# Shaping a nanobody against an EthD domain

A proline, its ring locked onto the backbone, stands at the head of a helix in the target, an EthD domain-containing protein from Verrucomicrobiota. The binder is a nanobody with three variable loops, CDR1 to CDR3. All structures and outcomes here are computed, and none is measured.

Target: MIKLVYCVHRKRGMSSDEFSTYWKEKHGPLVETCATALKAQRYVQSHLLESPLNEVARGGRGAAGAFDGITEIWWNSHEELVAAMQTPEGVSAHEKLIEDEARFCDLSRSSIFLTQEHTIFDCEEA

Starting nanobody: DVQLVESGGGLVQPGGSLRLSCAASESIAGIFLLAWYRQGPGEQRELVAVISDDGIANYADSVKGRFTISRDNAKNMVYLLMSNLRPEDTAVYYCNRPGWRPWGQGTQVTVSS

Predicted structure:
């Protein structure tokens, strides 16, 4: 499987609560309606958690500040993603999502890229 | 940025044919997807055809069997051959890369008796 990772900053002027609500309650259902056309197999939103542990994790490393959230989307293969993008339905779905993202994301400060997962360990037996 | 300029629109009778052209300002050989869209009066823009760099073409259901998209990477051209035209095909037609901006001026196709 391959995974798209979308590291998101919220749109300027939008509060964290407004961003999280729109993302989960408006954008999320829109992505769900697009899943078949995109051939997407799994979609997960990770919303930034308020925790003093964020500074513990970041502190001594000198790491950059957190994003407001992370989207992860999985496809069965790179070929399946390519095939979806070659259809009118897939292209239209892609364009709908970009249009909606502009309503709550600061796209110029966000990062979007494809990855391949390598499981190093898993503590839970399925 | 690649500029894409549409041409070849006009007035045509129902059942007629028309070929639209899209001229690119730069090489299209490295561009994965090129597409034709249309926007009818009072309607939202819709994708009608898409073609990959290796020539795989796909069509909206409303135009399947009547429209043919092609690309000529050597000439930096994208074409839309429209056959058996209907009044419902009346629209401004646009050529673009999916997900990209800005849109060109488009070319008007009017199908009327």

Numbering runs sequentially along each chain, without an antibody scheme. Residues belong to the binder unless marked as the target's. Each round modifies the current lead, initially the starting nanobody.

## Round 1

Would Ala57→Pro + Pro98→Val, in CDR2 and CDR3, be expected to raise or lower binding, given that the starting nanobody has no reliable pose?

Raise it greatly, most likely, and both substitutions are kept. Val98 packs against target Val91, while Pro57 makes no lasting contact. The hydrophobic pairing may anchor CDR3, though either change could also reshape its loop.

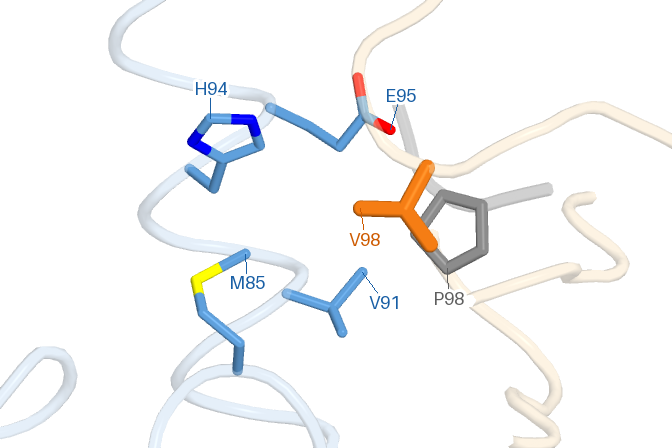
Pro98→Val near target Val91 and Glu95, with the old side chain gray, the new one orange and target residues blue. Here and below, any dashes link polar atoms that lie close in one sampled model; a bond that most other predictions lack is treated as absent in the text.

## Round 2

What's the likely effect of Phe32→Ser + Gly99→Arg, where CDR1's Phe32 rests on target Val82 and Gln86, and the backbone of CDR3's Gly99 hydrogen-bonds to target Glu95?

Likely a large loss in binding, with no dependable pose. Serine gives up a broad ring, and arginine may crowd the backbone's approach to the glutamate.

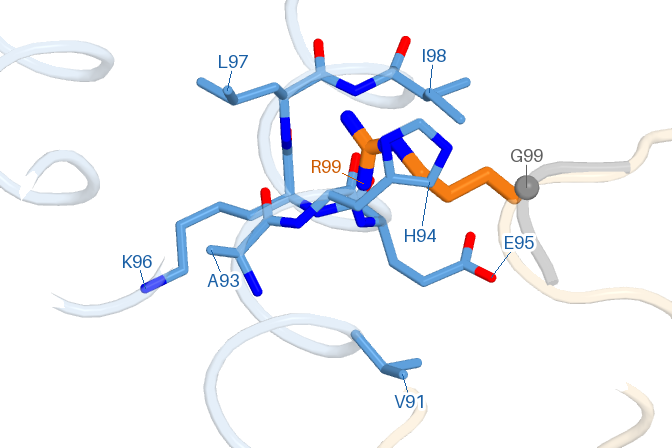
Gly99→Arg, overlaid on the lead's pose, near target His94 and Glu95.

## Round 3

Would Tyr59→Asn + Val98→Ser hurt the binder's grip, when CDR2's Tyr59 grazes target Pro88 and Val98 meets target Val91?

Yes, predicted binding weakens sharply and the pose becomes uncertain. Serine probably makes a poor partner for a hydrophobic valine, although Asn59 may share the blame.

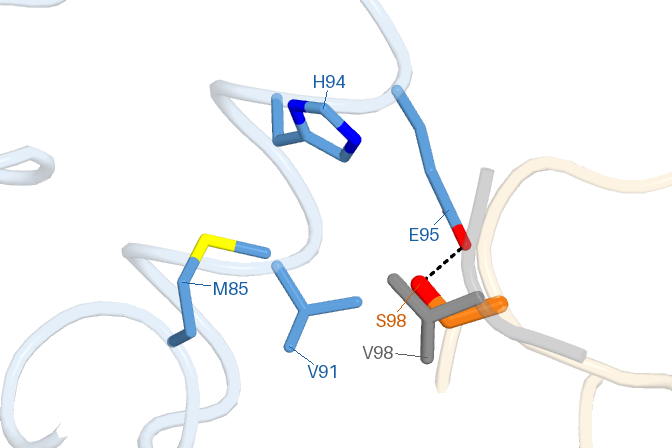
Val98→Ser near target Met85 and Val91.

## Round 4

Phe32 covers target Val82 and Gln86, while CDR2's Asn58 touches target Pro88 and hydrogen-bonds to the target's Gln86 backbone. Would Phe32→Leu + Asn58→Pro be a step backward?

Yes, a long one in the prediction, leaving no convincing pose. Leucine offers less surface than phenylalanine, and proline cannot donate a hydrogen bond and may distort the loop.

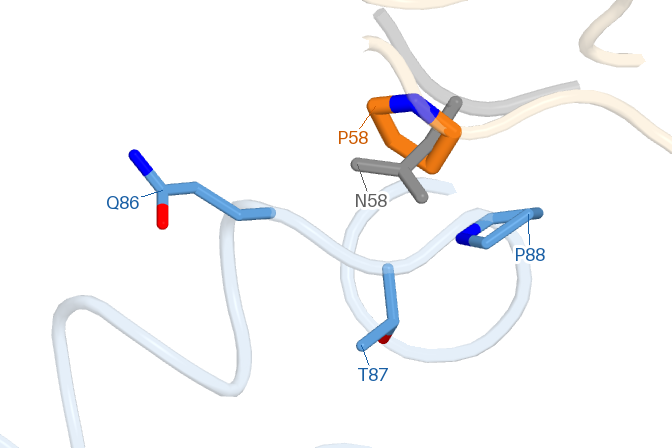
Asn58→Pro beside target Gln86, Thr87 and Pro88.

## Round 5

Where does Tyr59→Met, replacing a ring that only brushes target Pro88, stand against the current lead?

Ahead in predicted binding, so Met59 is kept. It too only brushes the proline, but Ser52 now packs on target Gln86, and Asp61 comes near the like-charged target Glu89. A slimmer, flexible side chain may let CDR2 settle closer.

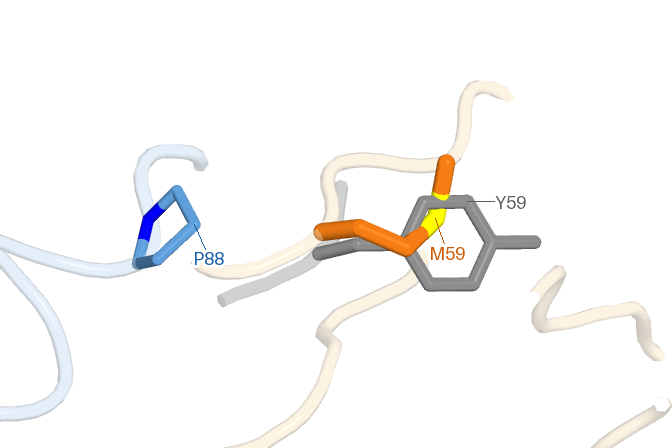
Tyr59→Met beside target Pro88.

## Round 6

Should Val50→Trp, at a CDR2 position packed against target Val91, raise or lower binding?

Lower it steeply, most likely, and no reliable pose remains. Tryptophan's rigid double ring is probably too bulky for the space.

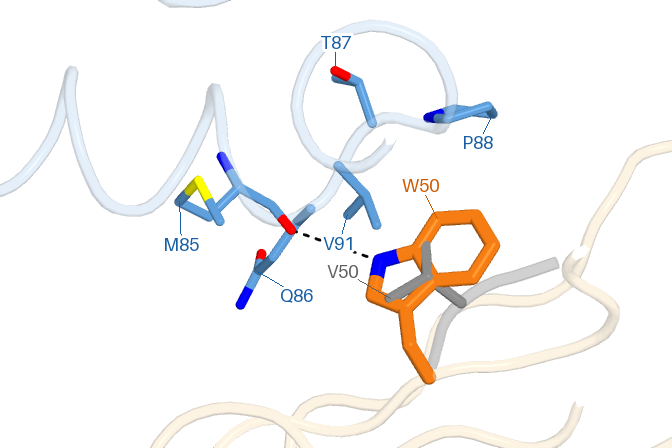
Val50→Trp near target Gln86, Pro88 and Val91.

## Round 7

What's the likely effect of Ser52→Thr + Arg101→Gly, where CDR2's Ser52 lies against target Gln86 and CDR3's Arg101 forms a salt bridge with target Glu95?

Likely a heavy loss in binding, with the pose in doubt. Glycine removes the positive charge that pairs with the glutamate, and threonine's extra methyl may also fit badly.

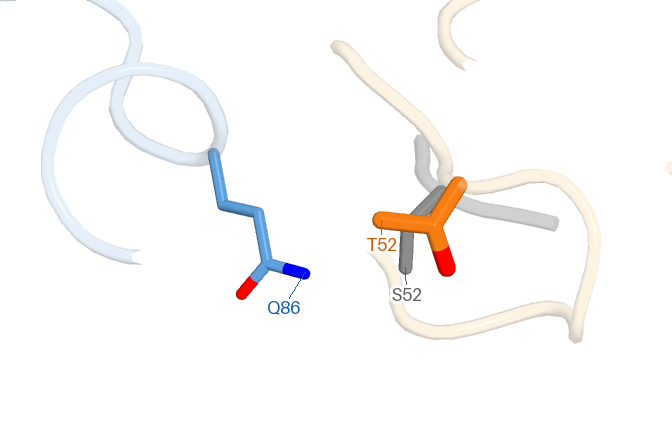
Ser52→Thr beside target Gln86.

## Round 8

Phe32 and Ser52 touch target Gln86, Val50 touches target Val91, and Arg101 pairs with target Glu95. Would Phe32→Asn + Val50→Thr + Ser52→Thr + Arg101→Glu hurt the grip?

Yes, severely, according to the prediction, which finds no trustworthy pose. Two hydrophobic residues turn polar and a salt bridge gives way to probable repulsion, but their shares cannot be separated.

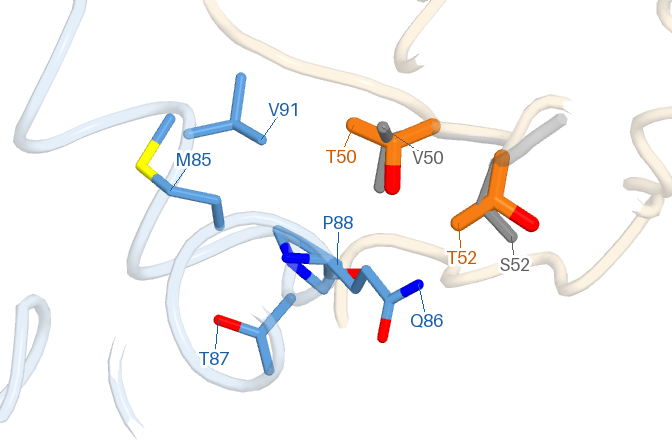
Val50→Thr + Ser52→Thr, overlaid on the lead's pose, near target Gln86 and Val91.

## Round 9

Would Ser52→Asn + Val98→Thr be a step backward, given that the old residues pack on target Gln86 and Val91, respectively?

Yes, modelled binding is far worse. Both contacts survive, and Asn52 adds a hydrogen bond to target Gln86. However, Val50 leaves target Val91 and Arg101 loses its salt bridge, suggesting a shift that costs more than the new bond repays.

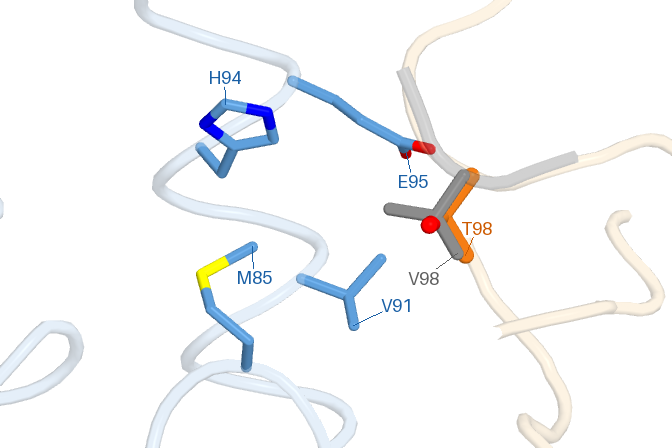
Val98→Thr near target Val91 and His94.

## Round 10

With Val50 against target Val91 and Ser52 against target Gln86, where does Val50→Pro + Ser52→Asp place the binder?

Far behind the current lead in predicted binding. Pro50 packs on target Pro88 and Val91, Asp52 hydrogen-bonds to target Gln86, and Asp61 moves away from target Glu89. These contacts do not explain the loss; proline may strain the backbone.

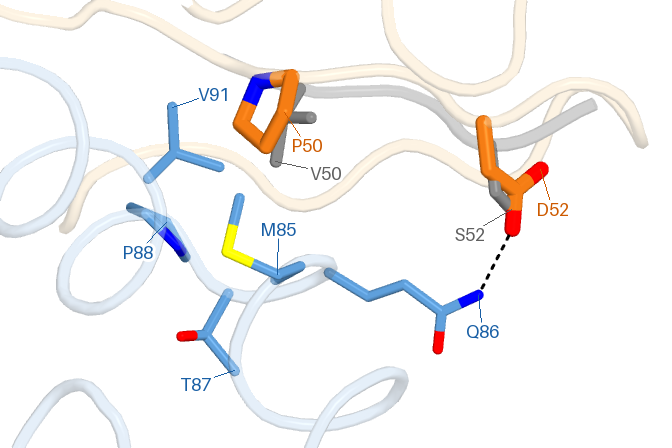
Val50→Pro + Ser52→Asp near target Gln86, Pro88 and Val91.

## Round 11

Would Met59→Trp, at the position skimming target Pro88, be expected to raise or lower binding?

Lower it, most likely. Trp59 still only skims the proline, while Ser52 loses target Gln86 and Asp61 withdraws from target Glu89. This reverses the shifts of round 5, suggesting that a large ring here holds CDR2 back.

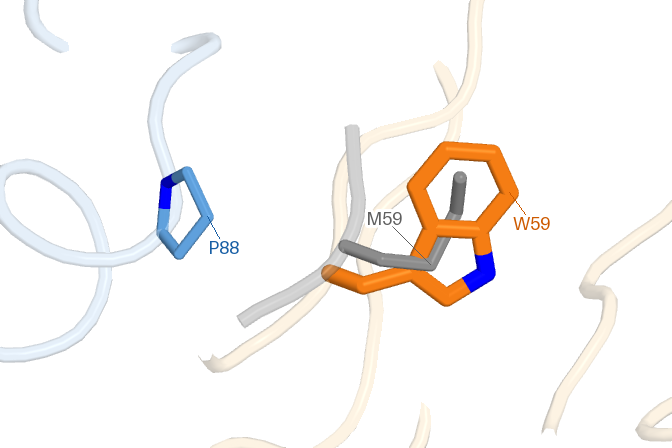
Met59→Trp beside target Pro88.

## Round 12

What's the likely effect of Leu33→Gln + Ser52→Arg, where CDR1's Leu33 meets target Met85 and Ser52 meets target Gln86?

Likely a major loss in binding, without a settled pose. Glutamine is a polar substitute in a hydrophobic contact, and arginine may be too large for serine's place.

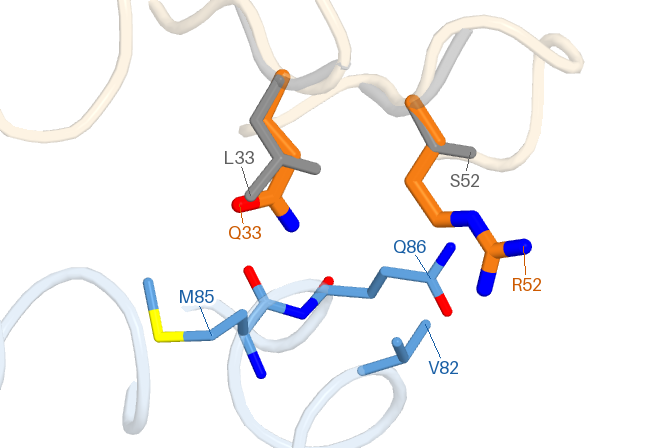
Leu33→Gln + Ser52→Arg, overlaid on the lead's pose, near target Met85 and Gln86.

## Round 13

Phe32 and Asn58 engage target Gln86, Asn58 also touches target Pro88, and Val98 and Arg101 meet target Val91 and Glu95, respectively. Would Phe32→Val + Asn58→Glu + Val98→Gln + Arg101→Glu hurt the grip?

Yes, computed binding falls drastically and no firm pose emerges. Lost hydrophobic surface and two new acids facing an acidic helix could all contribute.

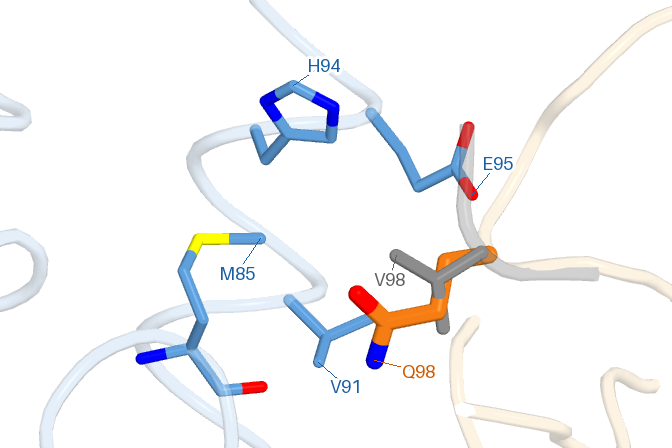
Val98→Gln, overlaid on the lead's pose, near target Val91 and Glu95.

## Round 14

Would Phe32→Trp + Val50→Ile + Ile56→Thr + Asn58→Lys be a step backward? Phe32 touches target Gln86, Val50 touches target Val91, CDR2's Ile56 has no lasting partner, and Asn58 engages target Pro88 and the Gln86 backbone.

No, a predicted step forward, and all four are kept. Trp32 spans target Val82, Met85 and Gln86, and Ile50 reaches target Gln86, Thr87 and Val91. Thr56 stays free, while Lys58 keeps target Pro88 without the hydrogen bond. Arg101 gains a salt bridge to target Glu99, and Ser52 loses its contact. Fuller packing plausibly helps, though no single substitution can be credited.

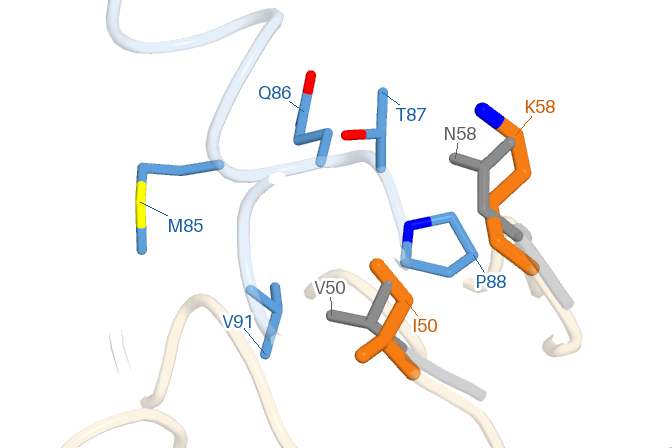
Val50→Ile + Asn58→Lys near target Gln86, Thr87, Pro88 and Val91.

## Round 15

Where does Trp32→Val + Ile50→Val stand, given that Trp32 covers target Val82, Met85 and Gln86, and Ile50 covers target Gln86, Thr87 and Val91?

Far behind the current lead in modelled binding. Val32 holds no steady contact, Val50 touches target Pro88 and Val91, and Arg101 loses target Glu99. Position 32 is the likelier culprit, since earlier leads tolerate Val50.

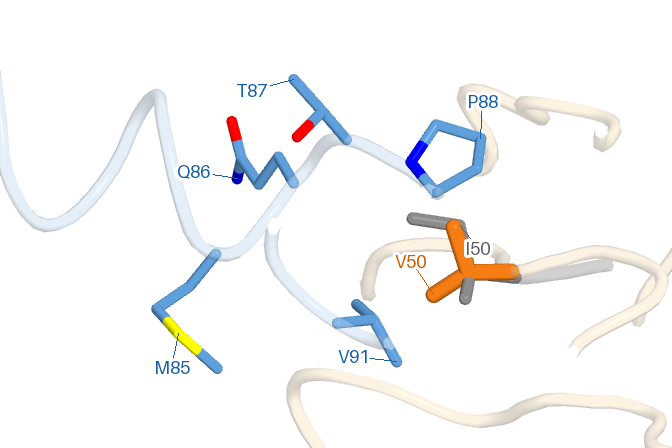
Ile50→Val near target Gln86, Thr87 and Val91.

## Round 16

Should Lys58→Arg + Val98→Ile raise or lower binding, when the old residues rest on target Pro88 and Val91, respectively?

Lower it substantially, most likely. Both contacts persist, Arg58 hydrogen-bonds to the target's Gln86 backbone, and Ile50 trades target Gln86 for Pro88. The contacts offer no clear explanation, though the larger residues may disturb a snug fit.

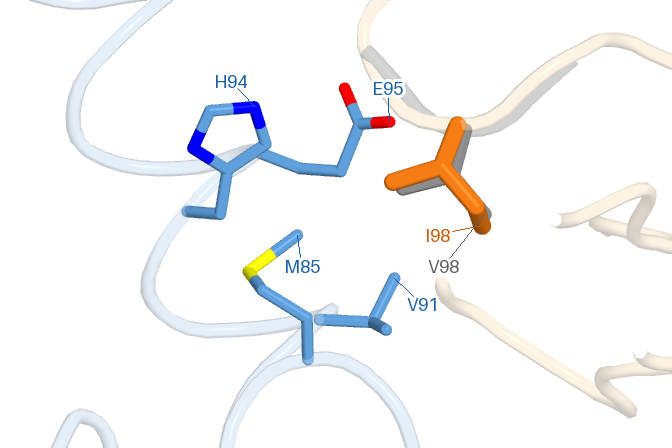
Val98→Ile near target Met85, Val91 and His94.

## Round 17

What's the likely effect of Leu33→Ser + Val98→Ser, replacing partners of target Met85 and Val91?

Likely a deep loss in binding, with no credible pose. Two small polar side chains probably leave this hydrophobic patch poorly covered.

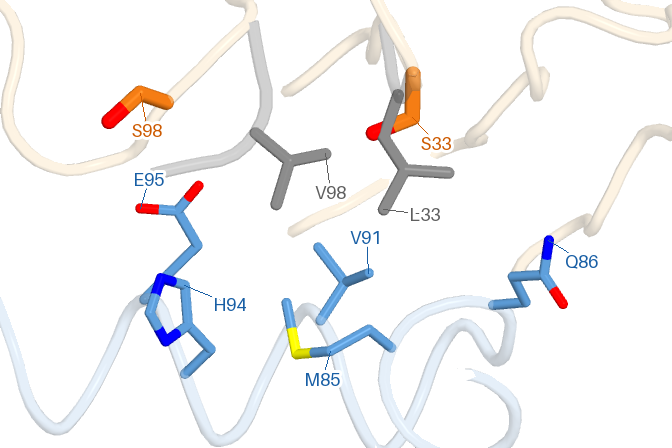
Leu33→Ser + Val98→Ser, overlaid on the lead's pose, near target Met85 and Val91.

## Round 18

Would Ile50→Met hurt the grip, given that Ile50 packs on target Gln86, Thr87 and Val91?

No, predicted binding holds about steady, and Ile50 stays. Met50 keeps those contacts and adds target Pro88, Lys58 hydrogen-bonds to the target's Gln86 backbone, and Arg101 touches target Ile98. The additions bring no clear benefit, perhaps because methionine's flexibility costs something to restrain.

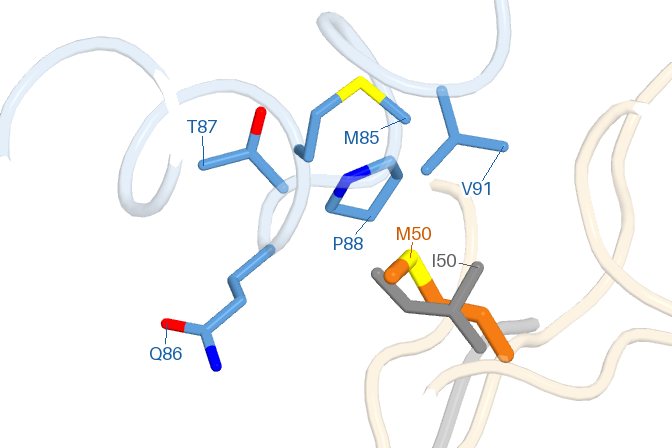
Ile50→Met near target Gln86, Thr87, Pro88 and Val91.

## What does this target want from a binder?

The best design comes from round 14 and is predicted to bind far better than the start, with a confidently modelled interface. It carries Trp32, Ile50, Thr56, Pro57, Lys58, Met59 and Val98.

Final nanobody: DVQLVESGGGLVQPGGSLRLSCAASESIAGIWLLAWYRQGPGEQRELVAIISDDGTPKMADSVKGRFTISRDNAKNMVYLLMSNLRPEDTAVYYCNRVGWRPWGQGTQVTVSS

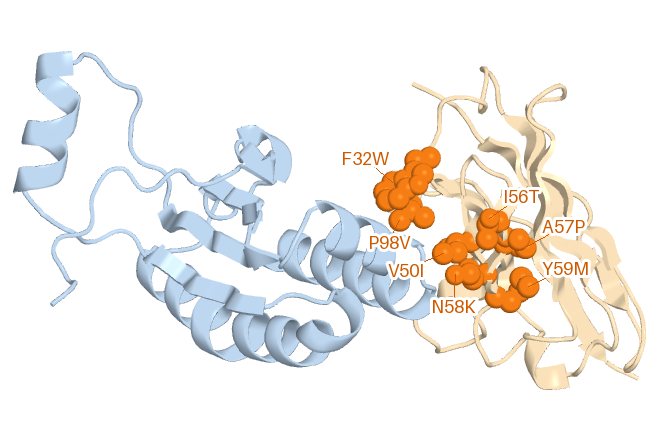
The final complex, with the target pale blue, the binder pale orange and side chains that differ from the start as orange spheres.

The predictions favor hydrophobic cover for the target's two helices and their connecting loop. That means a large aromatic at binder position 32 over target Val82, Met85 and Gln86, with Leu33 against target Met85. Target Val91 takes Val98, framework Leu47 and a medium hydrophobic residue at 50, either isoleucine or methionine. Leu47 and Lys58 flank target Pro88, where methionine at 59 fares better than tyrosine or tryptophan.

At the acidic end, they favor Arg101 pairing with target Glu95 and Glu99, while framework Tyr37 and the Gly99 backbone hydrogen-bond to target Glu95.

The clearest thing to avoid is tryptophan at 50. On evidence from combined substitutions, the predictions also discourage smaller residues at 32, polar ones at 33 or 98, larger ones at 52 or 99, and removing the positive charge at 101. An extra hydrogen bond to target Gln86 is no guarantee of better predicted binding.